# Substitutions in a nanobody designed against a Clostridium EndoU domain

The starting design is a 119-residue nanobody (VHH) that sits with all three CDR loops against a helix and the neighboring loops of its target, an EndoU domain-containing protein from Clostridium. All structures and outcomes here are computed predictions, and none has been tested experimentally.

Target sequence: MDGIRCPESKNSSFPDGEGSKTSYVKSIDDLKNTENFKDSALKHILEGEINKRGKAVGFHYEGFPTTKGSVIEGTKSTPDNLGLYTGKVEVSGVPKISNGGQSTFFPENWTAQDVVDAINEAFTNKEFVQGTRNTYRGKTVSGLKIEMYIDDVTNKIISAFPKQ

Starting nanobody: EVQLVESGGGLVKPGGSLRLSCAASGFTFIIYAMAWFRQAPGKEREFVSKISVFGNTYYADSVKGRFTISRDNAKNSLYLQMNSLRAEDTAVYYCARLGFRRSGEDDIWGQGTLVTVSS

Residues are numbered sequentially along each chain, not by an antibody scheme. CDR2 covers the target helix: binder F54 lies against W110, D114, D117, A118 and T140, while binder S52 and N56 supply hydrogen bonds to the aspartates. CDR1 reaches target N109 and S142, and CDR3 runs along target E108 and N109. Each variant is made from the running best and compared with it.

## 1. I31->Q

Binder I31, in CDR1, makes a backbone hydrogen bond to target N109, and this variant gives it a longer, polar side chain. The substitution is computed to be unfavorable and is dropped. No reliable pose emerges. Glutamine could in principle keep a backbone bond, so that contact does not explain the loss.

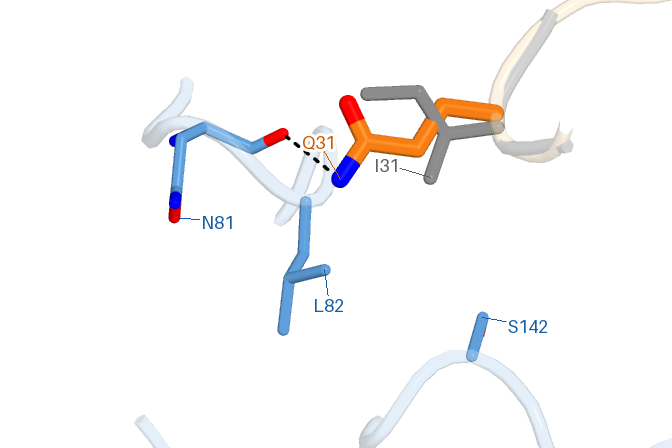
I31->Q near target N81, L82 and S142, with the old side chain in gray, the new one in orange and target residues in blue. In every panel, a dashed line is a polar contact in that particular model; the discussion ignores those that don't recur across predictions.

## 2. S52->Y

In CDR2, S52 hydrogen bonds to target D114. With tyrosine in its place, the variant scores below the starting design, which remains the running best. Its placement on the target is uncertain, but the ring is probably too large for a site where serine holds a hydroxyl close to the carboxylate.

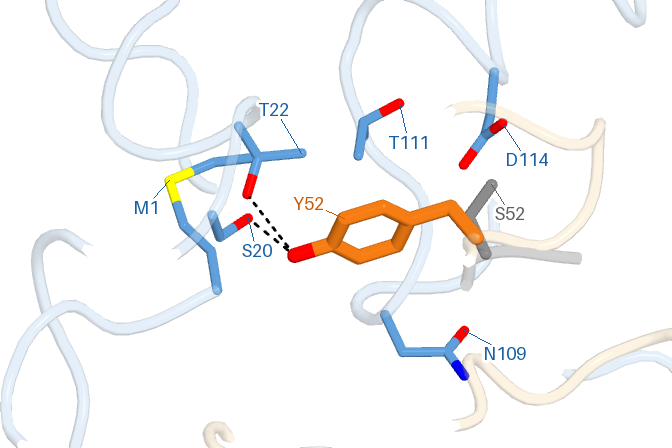
S52->Y with target residues including N109, T111 and D114.

## 3. Y59->D

Aspartate replaces Y59, a CDR2 residue with no persistent target contact. The change is predicted to strengthen binding, and this variant becomes the running best. D59 has no lasting contact either, although the nanobody shifts on the target. The benefit may be indirect, and the contacts at this position do not account for it.

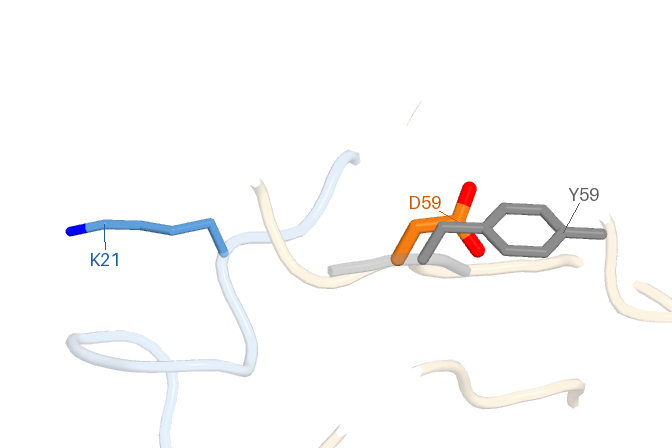
Y59->D shown with target K21.

## 4. A33->P

Binder A33 in CDR1, which only grazes target N109, becomes proline. The variant scores about level with the running best and is not carried forward. In a shifted pose, P33 rests against N109 and binder V53 gains contact with target D114, while binder R102 loses a hydrogen bond to target Y85. These gains and losses may cancel.

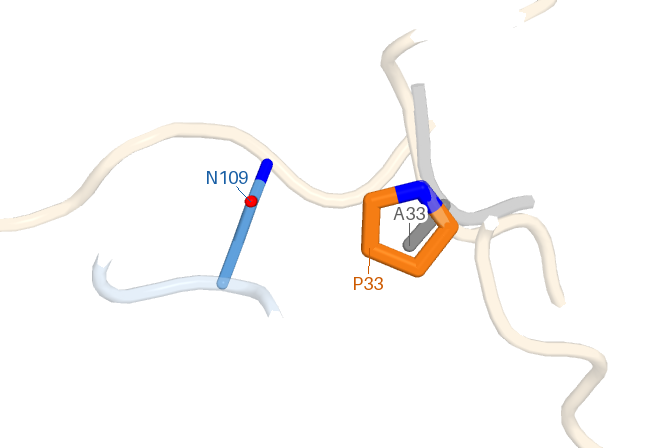
A33->P beside target N109.

## 5. F100->D

In the running best, the CDR3 residue F100 lies against target E108 and N109. Exchanging it for aspartate is expected to reduce affinity sharply, so F100 stays. The variant cannot be placed with confidence. A likely reason is the loss of the ring's packing surface, perhaps compounded by a negative charge next to E108.

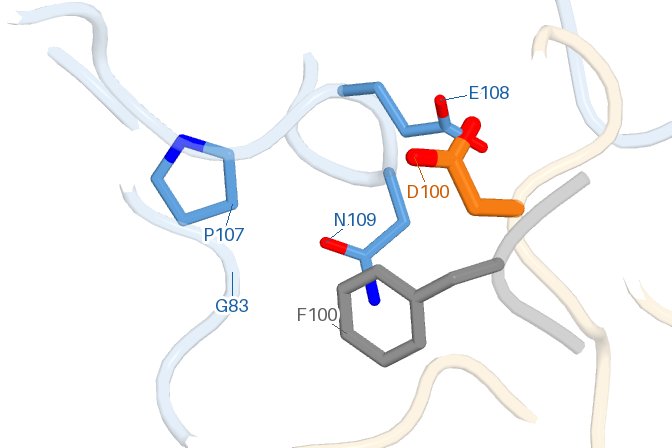
F100->D laid onto the earlier design's pose, with target G83, P107, E108 and N109.

## 6. F100->S

Serine, small and uncharged, now replaces the same ring at target E108 and N109. This variant underperforms in silico by a wide margin and is discarded. It yields no dependable pose. Because serine has no charge to repel E108, lost packing is the simpler explanation for both substitutions.

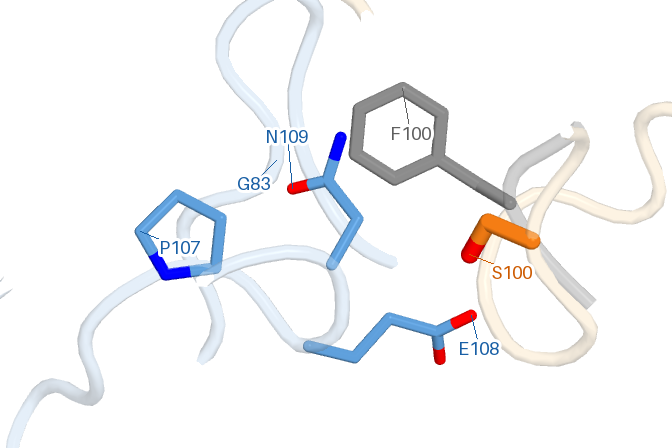
F100->S overlaid on the earlier design's pose, with target G83, P107, E108 and N109.

## 7. Y58->N

Binder Y58 in CDR2 contacts target S23, Y24 and T111 and hydrogen bonds to T111. Shortening it to asparagine is computed to be roughly neutral, and the running best keeps tyrosine. N58 touches S23 and forms a hydrogen bond with it. Either this bond offsets the lost contacts, or the ring contributes little.

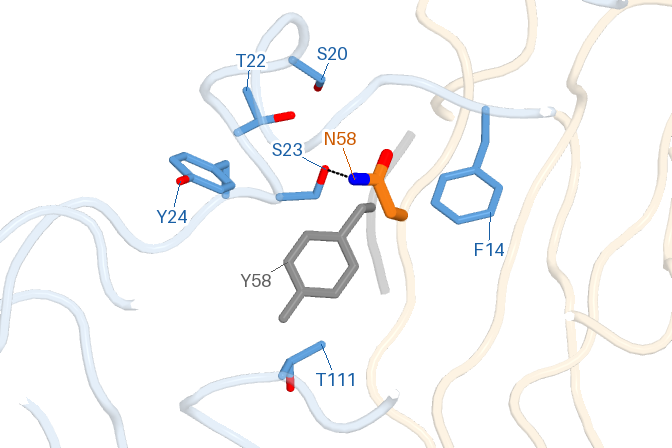
Y58->N with target residues including S23, Y24 and T111.

## 8. I30->H

Histidine replaces I30, the CDR1 residue that leans on target S142. The result scores far below the running best, and I30 is retained. With no well-defined pose, the cause is uncertain, but a flat, more polar ring may fit this loop less well than a branched aliphatic side chain.

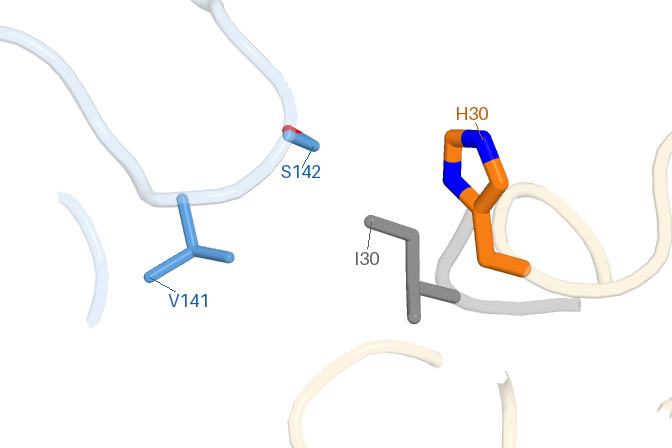
I30->H beside target V141 and S142.

## 9. S52->L

This variant exchanges binder S52, the hydrogen bond partner of target D114, for leucine. The substitution is predicted to weaken binding greatly and is rejected. The modelled complex is unreliable, but leucine has no hydroxyl and would bring nonpolar bulk up to a carboxylate. Together with the tyrosine result, this suggests that the site needs a small polar residue.

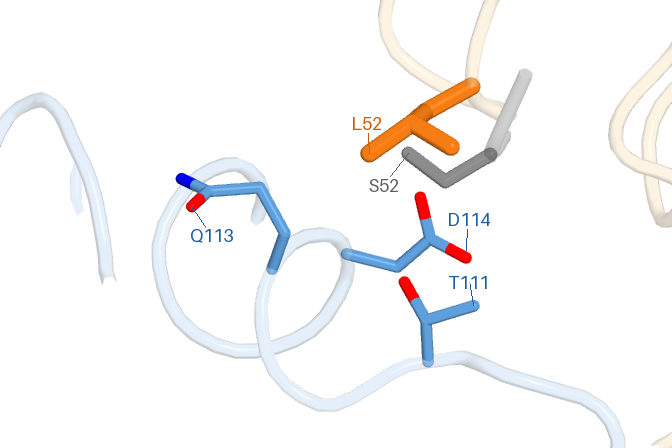
S52->L with target T111, Q113 and D114.

## 10. F100->Y

Tyrosine keeps the ring that binder F100 sets against target E108 and N109 and adds a hydroxyl at its tip. The change is computed to be strongly unfavorable, leaving the running best as it is. No trustworthy pose results. Aromatic character alone appears insufficient: the site may fit phenylalanine closely, with no room or partner for the hydroxyl.

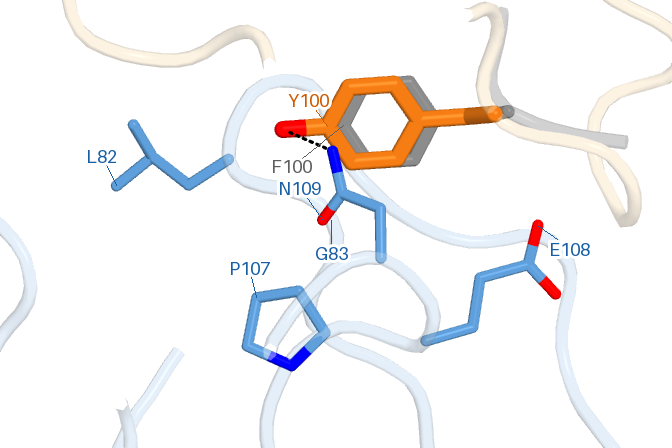
F100->Y among target L82, G83, P107, E108 and N109.

## 11. V53->D/F100->Y

Aspartate replaces V53, which contacts target W110 from CDR2, and tyrosine replaces binder F100 at target E108 and N109. The pair scores far below the running best, and neither substitution is kept. The binding mode is unresolved. F100->Y causes a large predicted loss alone, so the effect of a charge beside W110 cannot be separated out.

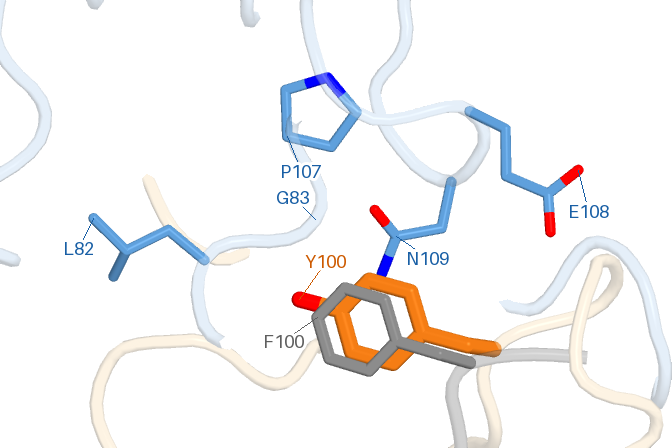
The F100->Y substitution of this pair, with target L82, G83, P107, E108 and N109.

## 12. N56->S

Binder N56 in CDR2 lies against target Q113 and hydrogen bonds to both D114 and D117. Serine here is expected to reduce affinity, and asparagine stays. The prediction does not settle on a pose. Serine is plausibly too short to bridge the two aspartates as the amide does.

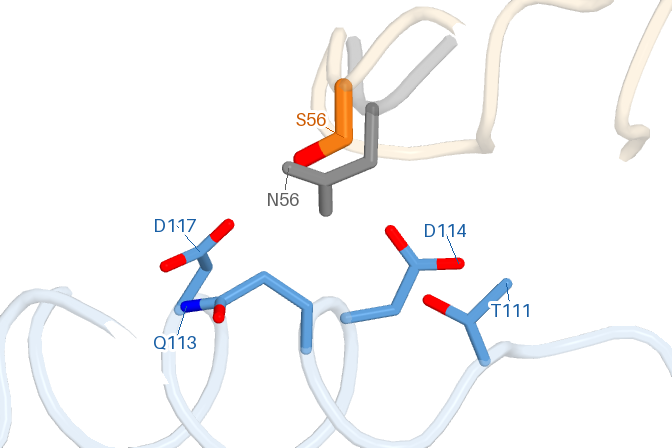
N56->S with target T111, Q113, D114 and D117.

## 13. Y58->N/F100->Q

Two binder rings become amides: Y58, which touches target S23, Y24 and T111, and F100, which touches target E108 and N109. In silico, the combination underperforms severely and is set aside. Its contacts cannot be assigned with confidence. Since Y58->N alone is about neutral, F100->Q is the likelier cause, in line with the other replacements of that ring.

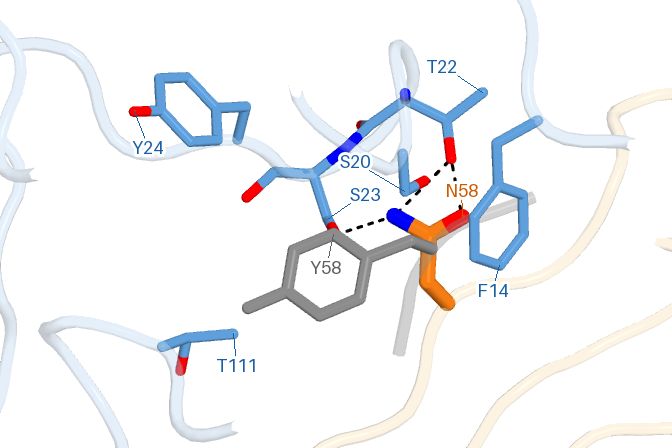
The Y58->N substitution of this pair, with target residues including S23, Y24 and T111.

## 14. R102->P

In CDR3, R102 forms salt bridges with target E62 and E108, packs against Y85 and E108, and sits near the like charge of K76. It also makes a hydrogen bond to Y85 and a backbone hydrogen bond to E108. Replacing it with proline leaves predicted binding essentially unchanged, and the running best keeps arginine.

P102 only brushes E108, and the pose shifts. Binder I31 and F100 gain contact with target L82, and binder G99 takes over from I31 in forming a backbone hydrogen bond to target N109. Binder F54 and N56 lose touch with target T140 and Q113, respectively. The rearrangement, along with relief of repulsion from K76, may compensate for the missing salt bridges.

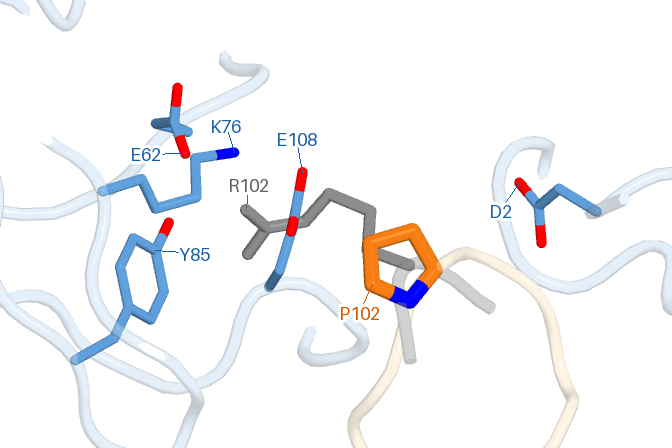
R102->P with target D2, E62, K76, Y85 and E108.

## 15. R102->Y

Tyrosine takes the place of the same arginine, which engages target E62, Y85 and E108. The substitution is predicted to weaken binding substantially and is not adopted. No credible pose is obtained. Loss of charge is unlikely to be the whole reason, because proline is tolerated. The bulky ring may instead give up the salt bridges without allowing a compensating shift.

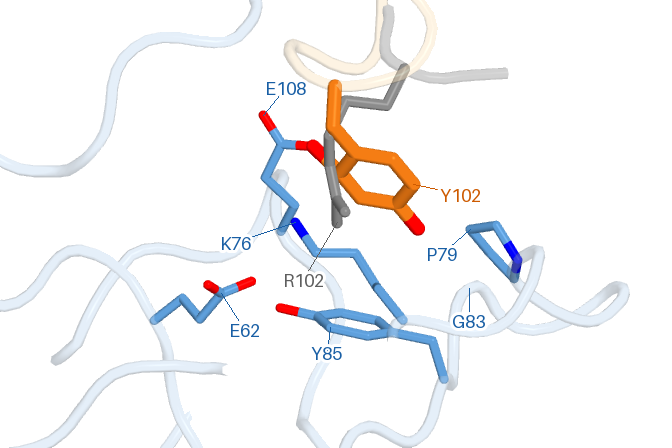
R102->Y with target residues including E62, K76, Y85 and E108.

## 16. F54->Y/R101->K

Tyrosine replaces binder F54, which lies across target W110, D114, D117, A118 and T140. Lysine replaces R101 in CDR3, which touches target S13 and makes a backbone hydrogen bond to E108. This variant outperforms the running best in silico, and both substitutions are carried forward.

Y54 keeps the ring's contacts except T140, and adds a hydrogen bond to target E121 and a backbone hydrogen bond to D114. K101 retains the backbone bond to E108 but loses S13, while binder V53 gains contact with D114. A hydroxyl reaching E121 is a plausible source of the gain, although neither substitution is tested alone.

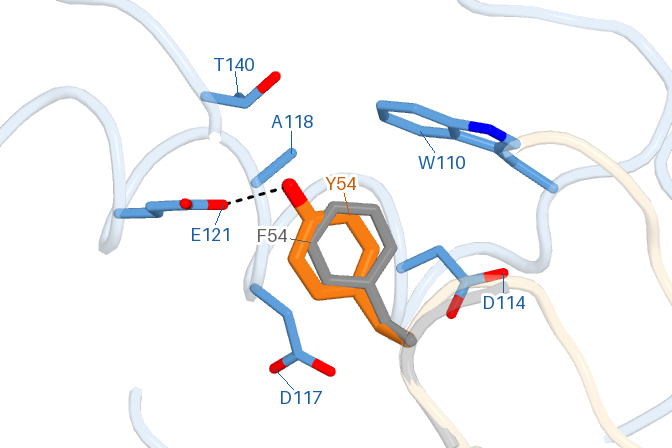
The F54->Y substitution of this pair, with target W110, D114, D117, A118, E121 and T140.

## 17. K50->F

Binder K50 in CDR2 makes only glancing contact with target S20 and Y24. Phenylalanine at this position is expected to enhance affinity, and the variant becomes the running best. F50 packs against target F14 and T111. The gain probably comes from exchanging a flexible, poorly engaged charge for a ring that covers nonpolar surface.

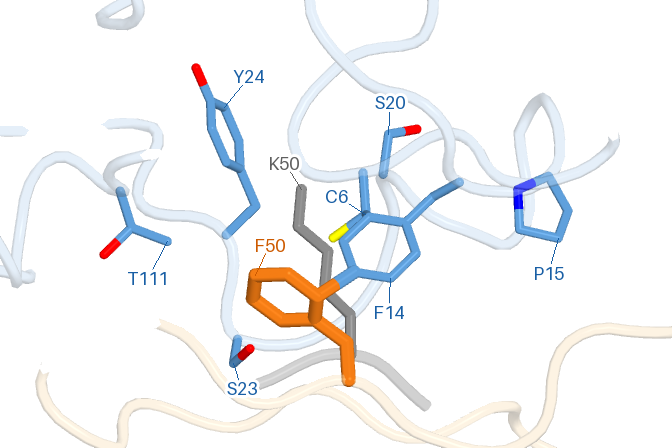
K50->F with target residues including F14, S20, Y24 and T111.

## The resulting design

The best design overall carries K50->F/F54->Y/Y59->D/R101->K. It scores far above the starting design, and its interface is predicted with moderate confidence.

Final nanobody: EVQLVESGGGLVKPGGSLRLSCAASGFTFIIYAMAWFRQAPGKEREFVSFISVYGNTYDADSVKGRFTISRDNAKNSLYLQMNSLRAEDTAVYYCARLGFKRSGEDDIWGQGTLVTVSS

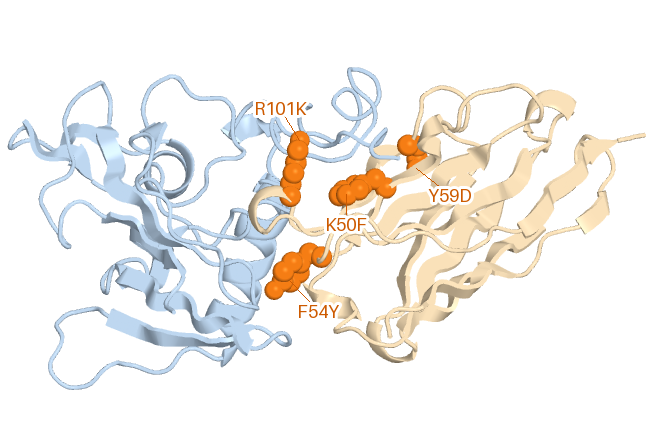
The whole final complex, with the target in pale blue, the binder in pale orange and the side chains that differ from the start as orange spheres.

## What the predictions favor against this target

The predictions favor a CDR2 that offers hydrogen bond donors to the target's acidic helix. Binder S52 pairs with target D114, N56 spans D114 and D117, and Y54 lies along the helix and reaches E121, though its benefit is seen only together with K101. Nonpolar packing surrounds these bonds: binder V53 meets target W110, and binder I30 meets V141 and S142. Binder F50 joins F37, F47 and L98 over the patch formed by target F14 and P15.

In CDR3, the predictions favor phenylalanine at position 100, against target N109, over every alternative tried. Binder positions 101 and 102 hold target E108 through backbone hydrogen bonds. Aspartate is preferred to tyrosine at binder position 59 for no evident contact reason, while proline at 33 or 102 and asparagine at 58 are tolerated without gain.

The changes to avoid in the binder are bulk at position 52, shortening N56 to serine, histidine at 30, glutamine at 31, tyrosine at 102, and smaller or more polar replacements for F100, even one as similar as tyrosine.